# Changing an antibody Fv against a bacterial ABM domain-containing protein

The target is a bacterial ABM domain-containing protein.

Target sequence: MSVLIRFSPPSLTADQYDQAVGRLNEAGVFPADGLDYEICYGSDDNLRVSQVWDTREQLDAFGARLTPILSELGINPGEPEILEVHNVIHRGERG

Starting Fv, numbered sequentially along each chain: VH: QVQLVQSGAEVKKPGSSVKVSCKASGYNIRSYPIEWVRQAPGQGLEWMGIIDPVDDKTDYNQRFKGRVTITADESTSTAYMELSSLRSEDTAVYYCARPFVFGLGHLGLWGQGTLVTVSS VL: DIVMTQTPLSLSVTPGQPASISCRSSQSLVYDGGLNLLHWYLQKPGQSPQLLIYEASYRFSGVPDRFSGSGSGTDFTLKISRVEAEDVGVYYCMQSLEGPYTFGQGTKLEIK

Predicted complex (target, then binder):
Amino acid sequence: MSVLIRFSPPSLTADQYDQAVGRLNEAGVFPADGLDYEICYGSDDNLRVSQVWDTREQLDAFGARLTPILSELGINPGEPEILEVHNVIHRGERG
Amino acid sequence: QVQLVQSGAEVKKPGSSVKVSCKASGYNIRSYPIEWVRQAPGQGLEWMGIIDPVDDKTDYNQRFKGRVTITADESTSTAYMELSSLRSEDTAVYYCARPFVFGLGHLGLWGQGTLVTVSS
Amino acid sequence: DIVMTQTPLSLSVTPGQPASISCRSSQSLVYDGGLNLLHWYLQKPGQSPQLLIYEASYRFSGVPDRFSGSGSGTDFTLKISRVEAEDVGVYYCMQSLEGPYTFGQGTKLEIK
Repeated sequence: MSVLIRFSPPSLTADQYDQAVGRLNEAGVFPADGLDYEICYGSDDNLRVSQVWDTREQLDAFGARLTPILSELGINPGEPEILEVHNVIHRGERG
Repeated sequence: QVQLVQSGAEVKKPGSSVKVSCKASGYNIRSYPIEWVRQAPGQGLEWMGIIDPVDDKTDYNQRFKGRVTITADESTSTAYMELSSLRSEDTAVYYCARPFVFGLGHLGLWGQGTLVTVSS
Repeated sequence: DIVMTQTPLSLSVTPGQPASISCRSSQSLVYDGGLNLLHWYLQKPGQSPQLLIYEASYRFSGVPDRFSGSGSGTDFTLKISRVEAEDVGVYYCMQSLEGPYTFGQGTKLEIK
């Protein structure tokens, strides 16, 4: 079952996000199995991140790699919300 | 504040059933699994099972041989564990717990525990 | 089922001295990407268990840095660099690689 995770950290800057992605790349986590897309959006120190995953299990495997990295960088992920995906309409598709 | 609050202590007779509630607050109960762990007096911890509230998929410790049923009610933000055909050796403290961020079983948030006493 | 074996089962420590607890699993706990699904809990007297270390070596939020975890595969260690009175309780390791999830027998830590 496809899931969306929505991160709403109490504080997240572009530098922190870029450092987290850099660490994940160095660890060989990306490209991540089952990750459809990731979007980072919002204003300077209040960024949010959303991801769509093919399965909850693939999200959890990613999370196991992500959590220590966030701790090392001093990033509090907050309480992310995980929701069932009903539909995704990609670029060039009819709805 | 994220927390799990369990129902109060119960005294039961052998052969009956008990249903323990676990109310989640401060987060969306559908985002995280709820797991149940018990501890008999003076004994260690024993994992009972898990429910993923997204699809209500459950997995149980076969030691209980179908006597345990775990459910969740999103509308009341409450998970339940029911243990049937109680025996005296089922006397224990029953805990609900959830992972702190992801569902790989590192139980970062625990309920306060519910004592169930089974005596004839 | 994966069997988790802790040693020692009981430990009596002078305050300020180090303590070390071993946990051995009956099979490898290595998960995708080389992570070890082995976690450590402390149950203080009269309390619910609390998470100390997750994925073998990562300290949970709010846990003092005198606690550390190490090991991989089947052999894991929890260390307390300087035991304090508040560290009294029972320590458990737990695997979450496959169901049923299983705990070690517990190690009771006491102050002598």

All structures and binding outcomes here are computer predictions, not measurements.

## Trial 1: VH S31N

The starting design is the first template. In CDR-H1, VH S31 rests against target E81 and I82, hydrogen-bonds to the I82 backbone, and bonds through its own backbone to target R56. With S31N, predicted affinity falls. The variant cannot be placed reliably on the target, but asparagine may be harder to fit here than serine.

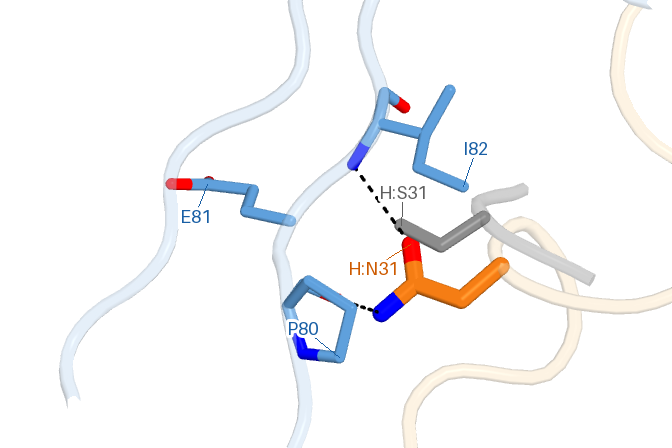
VH S31N near target P80, E81 and I82, with the old side chain gray, the new one orange and target residues blue. Each close-up shows one of several predicted models, with close polar atoms joined by dashes; the text follows the consensus of the predictions, so the two can differ.

## Trial 2: VH S31R

The same serine, beside target R56, E81 and I82, now becomes arginine. Assuming the binder acquires S31R, the complex is expected to be far less stable. Again no dependable structure emerges. Arginine costs more than asparagine despite the acidic target E81 nearby, which suggests that room is limited.

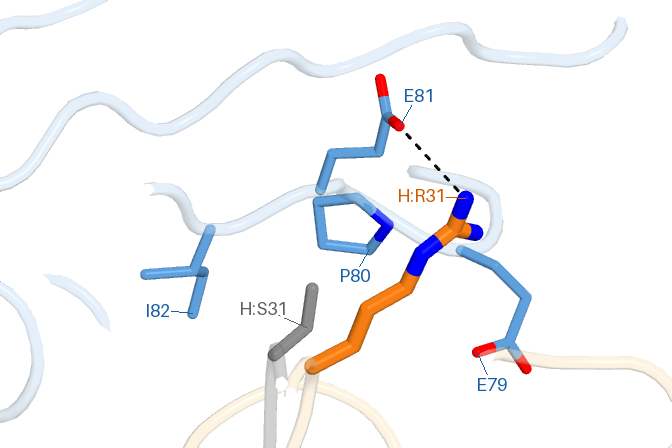
VH S31R beside target E79, P80, E81 and I82.

## Trial 3: VH F102V

VH F102, in CDR-H3, lies against target strand residues I5 and F7 and helix residues L59, G63 and L66. The F102V variant's predicted affinity rises above the template's, and it becomes the new template.

Valine keeps target I5, L59 and G63 and adds a backbone hydrogen bond to T67. VH V101 now reaches target P80, and VH L104 reaches target A61, although VH S31 leaves target E81 and VH G103 loses its hydrogen bond to target D60. The smaller side chain probably lets the loop settle better.

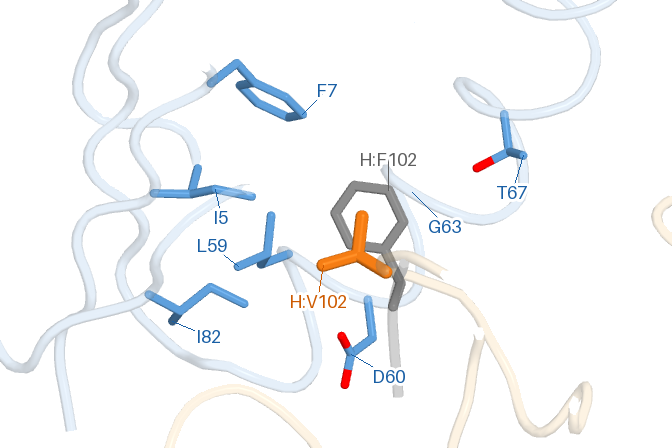
VH F102V among target I5, F7, L59, G63 and T67.

## Trial 4: VH G103I

VH G103 only grazes target helix residues D60, G63 and A64. Once G103I is introduced, the Fv is predicted to become a far weaker binder. No trustworthy binding mode is found. Isoleucine may collide with the helix, or the loop may need glycine's backbone freedom.

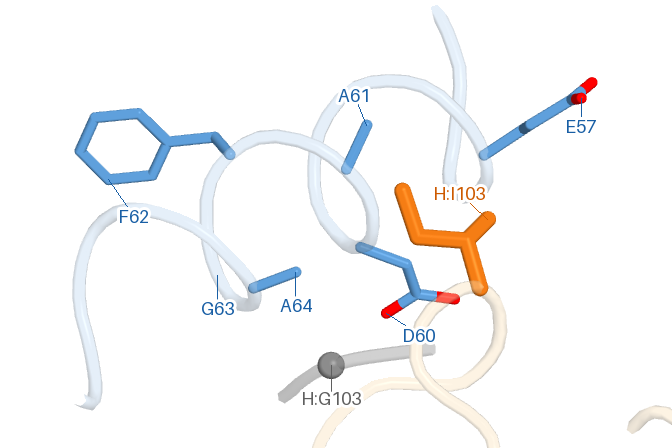
VH G103I laid onto the template's pose, near target D60, G63 and A64.

## Trial 5: VL E55D+R59E

In CDR-L2, VL E55 sits against target A64, while VL R59 skims target S71. Set against the template, E55D+R59E shows inferior predicted binding.

The shorter aspartate scarcely reaches A64, and VL E59 has no lasting contact. VL Y31 loses target A61, while VH V102 gains target I82. A looser hold on the helix could explain the loss, as could the added negative charge, but neither change is tested alone.

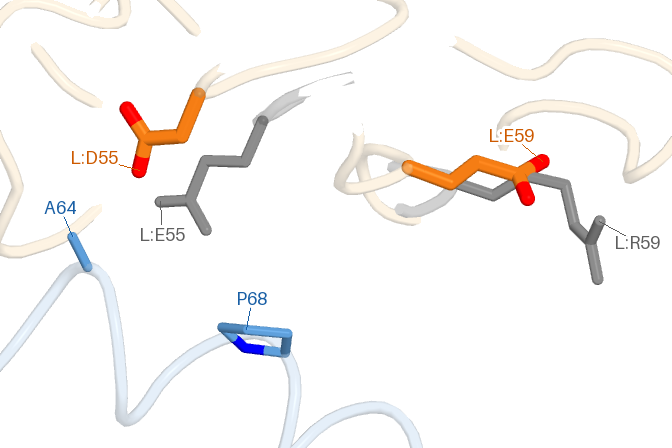
VL E55D+R59E with target A64 and P68.

## Trial 6: VH Y32G + VL Y58K

VH Y32 hydrogen-bonds to the backbone of target P80, and VL Y58, in CDR-L2, leans on target P68. They become glycine and lysine, respectively. Predicted affinity worsens sharply. The complex cannot be modelled with confidence, and since each change removes a contacting ring, either could be responsible.

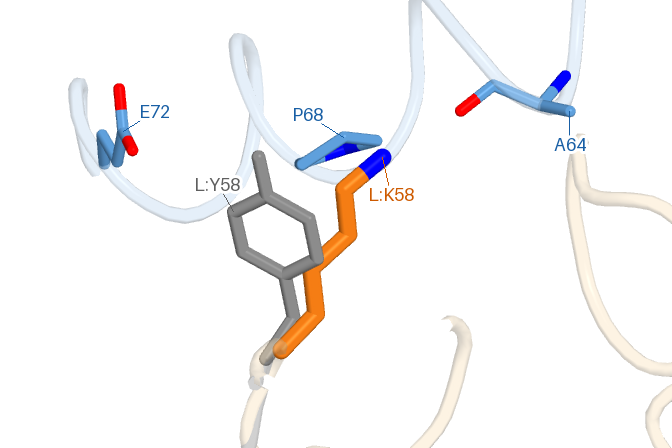
VL Y58K laid onto the template's pose, near target A64, P68 and E72.

## Trial 7: VL Y54F

The framework residue VL Y54 touches target T67. With Y54F, which removes its hydroxyl, predicted affinity stays about where it was, and the template is unchanged.

The ring keeps T67 and adds target P68. VL E55 also gains P68 and VL Y58 gains target E72, while VH L104 loses target A61. The hydroxyl appears dispensable.

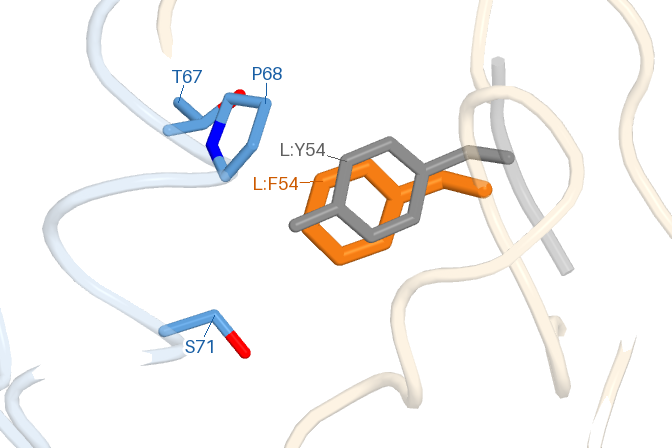
VL Y54F beside target T67, P68 and S71.

## Trial 8: VH L104N + VL L35Q

Two leucines cover the target helix: VH L104 meets D60, A61 and A64, and VL L35, in CDR-L1, meets A64 and R65. If the binder acquires both amides, the complex is expected to be much less stable. No reliable structure results. Polar groups are costly to bury and probably suit these alanines poorly, though the two effects cannot be separated.

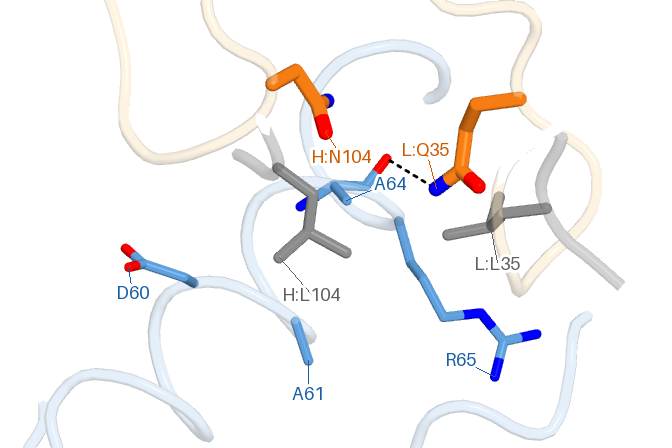
VH L104N + VL L35Q near target D60, A61, A64 and R65.

## Trial 9: VH V102N+G103H

VH V102 contacts target I5, L59, G63 and T67, while VH G103 brushes the helix. The V102N+G103H variant's computed affinity sinks far below the template's. Its placement is uncertain. Asparagine brings polarity to a hydrophobic patch and histidine brings bulk where isoleucine fared badly, so both may contribute.

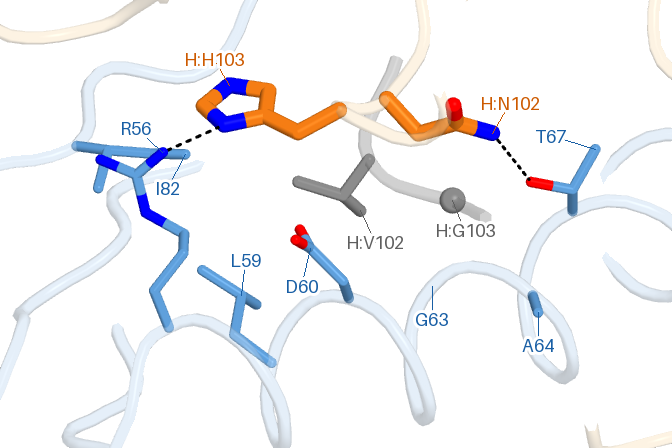
VH V102N+G103H near target L59, D60, G63, A64 and T67.

## Trial 10: VH R30K

VH R30, in CDR-H1, makes only glancing contact with target R56 and E84. Once R30K is introduced, the modelled binding is neither appreciably tighter nor weaker, so the template keeps arginine. Lysine just reaches R56. A peripheral change that preserves charge seems to matter little.

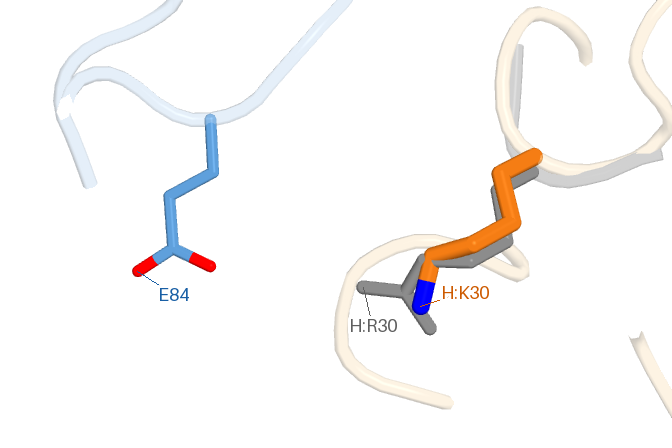
VH R30K with target E84.

## Trial 11: VH V102Y

Tyrosine replaces VH V102, which nestles against target I5, L59 and G63 and hydrogen-bonds through its backbone to T67. Compared with the template, the variant's predicted binding is inferior.

The ring adds target F7 and P80, but the T67 bond disappears and VH V101 loses P80. Like the original phenylalanine, it may keep the loop from seating well despite touching more of the target.

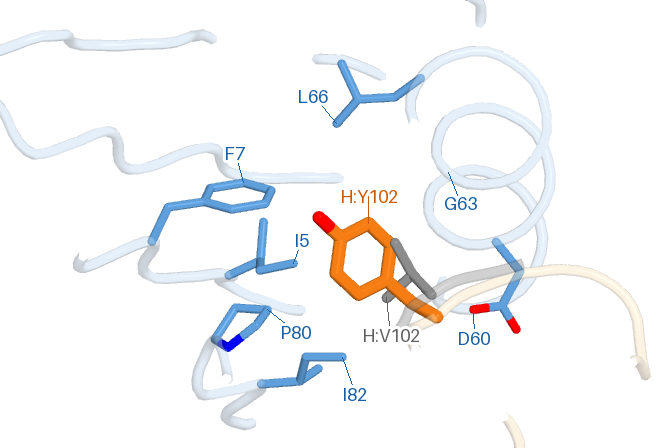
VH V102Y among target I5, F7, G63 and P80.

## Trial 12: VL Y58K

VL Y58, the ring against target P68, becomes lysine, this time alone. Predicted affinity drops steeply. No convincing bound structure remains, perhaps because a flexible, charged chain cannot replace a flat face against proline. This change could account for trial 6 by itself, leaving the effect of VH Y32G unknown.

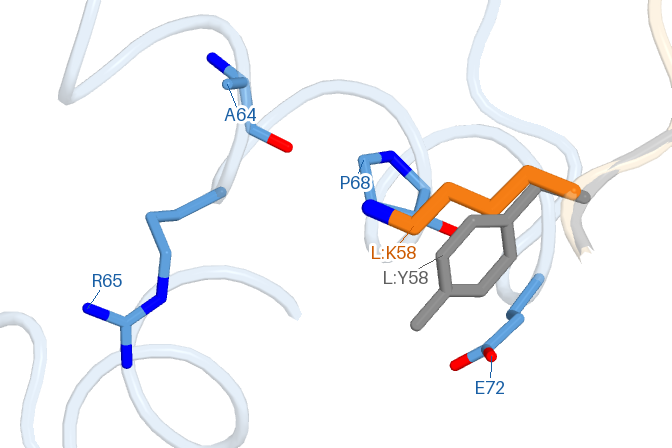
VL Y58K superimposed on the template's pose, with target A64, R65, P68 and E72.

## Trial 13: VL Y58F

The same tyrosine beside target P68 now becomes phenylalanine. With Y58F, predicted affinity holds roughly steady, and the template keeps tyrosine. The P68 contact survives, suggesting that the ring matters more than its hydroxyl.

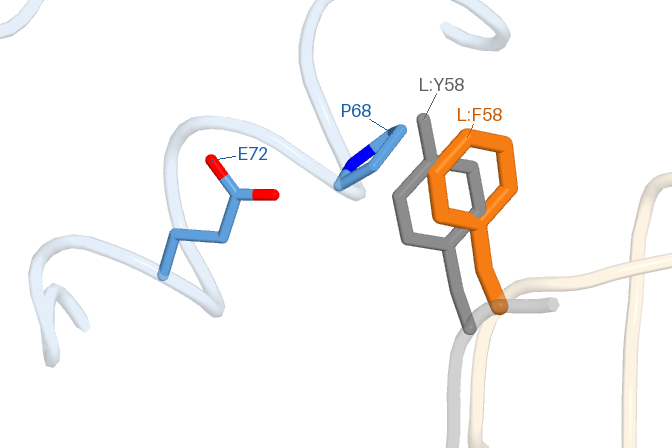
VL Y58F beside target P68 and E72.

## Trial 14: VH V102Q + VL Y58R

Glutamine replaces VH V102, next to target I5, L59 and G63, and arginine replaces VL Y58, next to target P68. Assuming both changes, the complex is predicted to be far less stable. The new contacts cannot be assigned reliably. Arginine may share lysine's drawback, and glutamine may suit its nonpolar surroundings poorly, but neither is isolated.

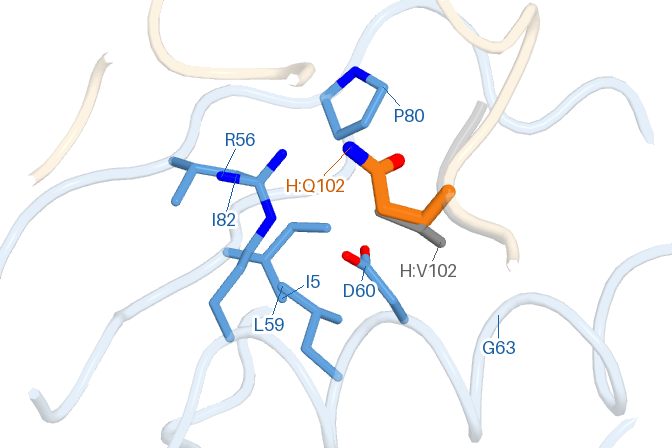
VH V102Q near target I5, L59, G63 and P80.

## Trial 15: VH V101F

VH V101, in CDR-H3, touches target loop residue P80. The V101F variant's predicted affinity climbs far above the template's, and the change is carried forward.

Phenylalanine keeps P80 and extends to target F7, L66, T67, L70 and P77, while VH Y27 gains target E79. The ring probably fills a hydrophobic hollow between strand, helix and loop that valine is too short to occupy.

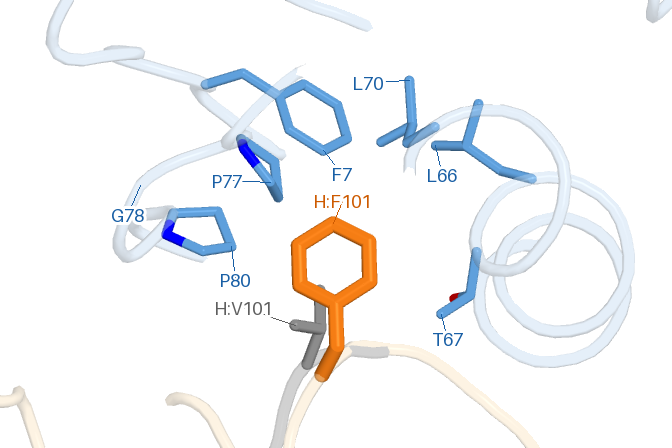
VH V101F among target F7, L66, T67, L70, P77 and P80.

## Trial 16: VH S31N+V54F

VH S31 now touches target I82 and retains its backbone bond to target R56. VH V54, in CDR-H2, contacts target M1. Once S31N+V54F is introduced, the Fv is predicted to bind more tightly, and it becomes the template.

VH F54 spreads across target M1, V3, L83 and E84. VH N31 keeps serine's contacts and hydrogen-bonds to the target P80 backbone. Target E79 loses its contact with VH Y27 and its salt bridge with VH R98. Since S31N alone was unfavorable, the ring's wider coverage is a tempting explanation. However, that trial used an earlier template and V54F is never tested alone, so the credit stays with the pair.

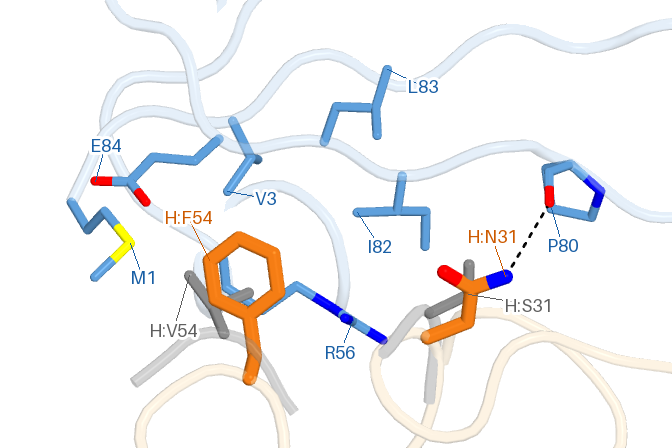
VH S31N+V54F with target M1, V3, R56, P80, I82, L83 and E84.

## Trial 17: VH V102P

In this template, VH V102 lies against target L59 and G63. The V102P variant's computed binding proves inferior to the template's, so valine stays.

Proline trades those contacts for target P80, while target E79 gains a hydrogen bond from VH Y32 and regains its salt bridge with VH R98. Proline's rigid backbone may draw this position away from the helix.

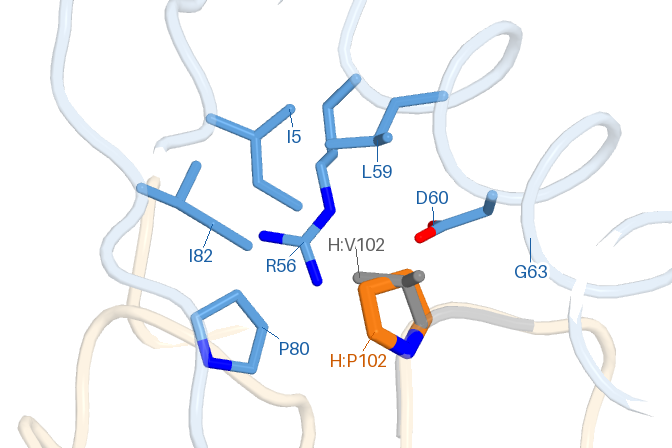
VH V102P near target L59, G63 and P80.

## What this target wants from a binder

The best design carries VH S31N+V54F+V101F+F102V with VL unchanged, and is predicted to bind far better than the start.

Final sequence: VH: QVQLVQSGAEVKKPGSSVKVSCKASGYNIRNYPIEWVRQAPGQGLEWMGIIDPFDDKTDYNQRFKGRVTITADESTSTAYMELSSLRSEDTAVYYCARPFFVGLGHLGLWGQGTLVTVSS VL: DIVMTQTPLSLSVTPGQPASISCRSSQSLVYDGGLNLLHWYLQKPGQSPQLLIYEASYRFSGVPDRFSGSGSGTDFTLKISRVEAEDVGVYYCMQSLEGPYTFGQGTKLEIK

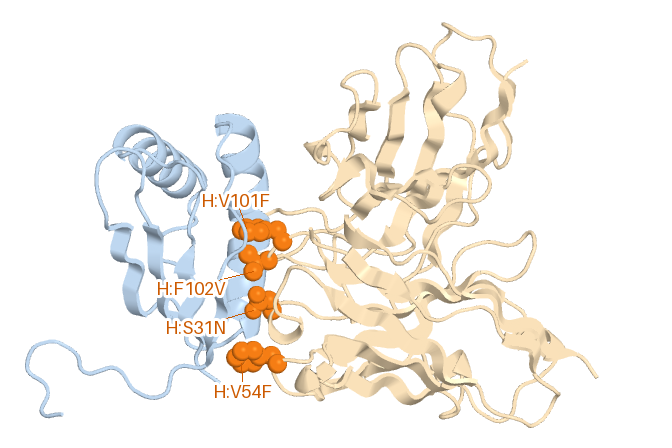
The final complex, with the target pale blue, the binder pale orange and side chains that differ from the start as orange spheres.

The predictions favor a hydrophobic CDR-H3 with bulk in particular places: phenylalanine at VH 101 against target F7, P77 and P80, compact valine at VH 102 against target L59 and G63, and glycine at VH 103. Toward the target strands, they favor VH N31 and F54 together.

Along the target helix, VL 58 appears to need an aromatic ring against P68. Tyrosine and phenylalanine serve about equally there and at VL 54, which joins VH F100 on target T67. Keeping VH L104, VL L35 and VL E55 around target A64 is also favored, though only paired changes support this.

The predictions argue against arginine at VH 31, aromatics or proline at VH 102, bulk at VH 103 and a long, positively charged chain at VL 58. Less certainly, they disfavor polar amides in place of VH V102 or the helix-facing leucines.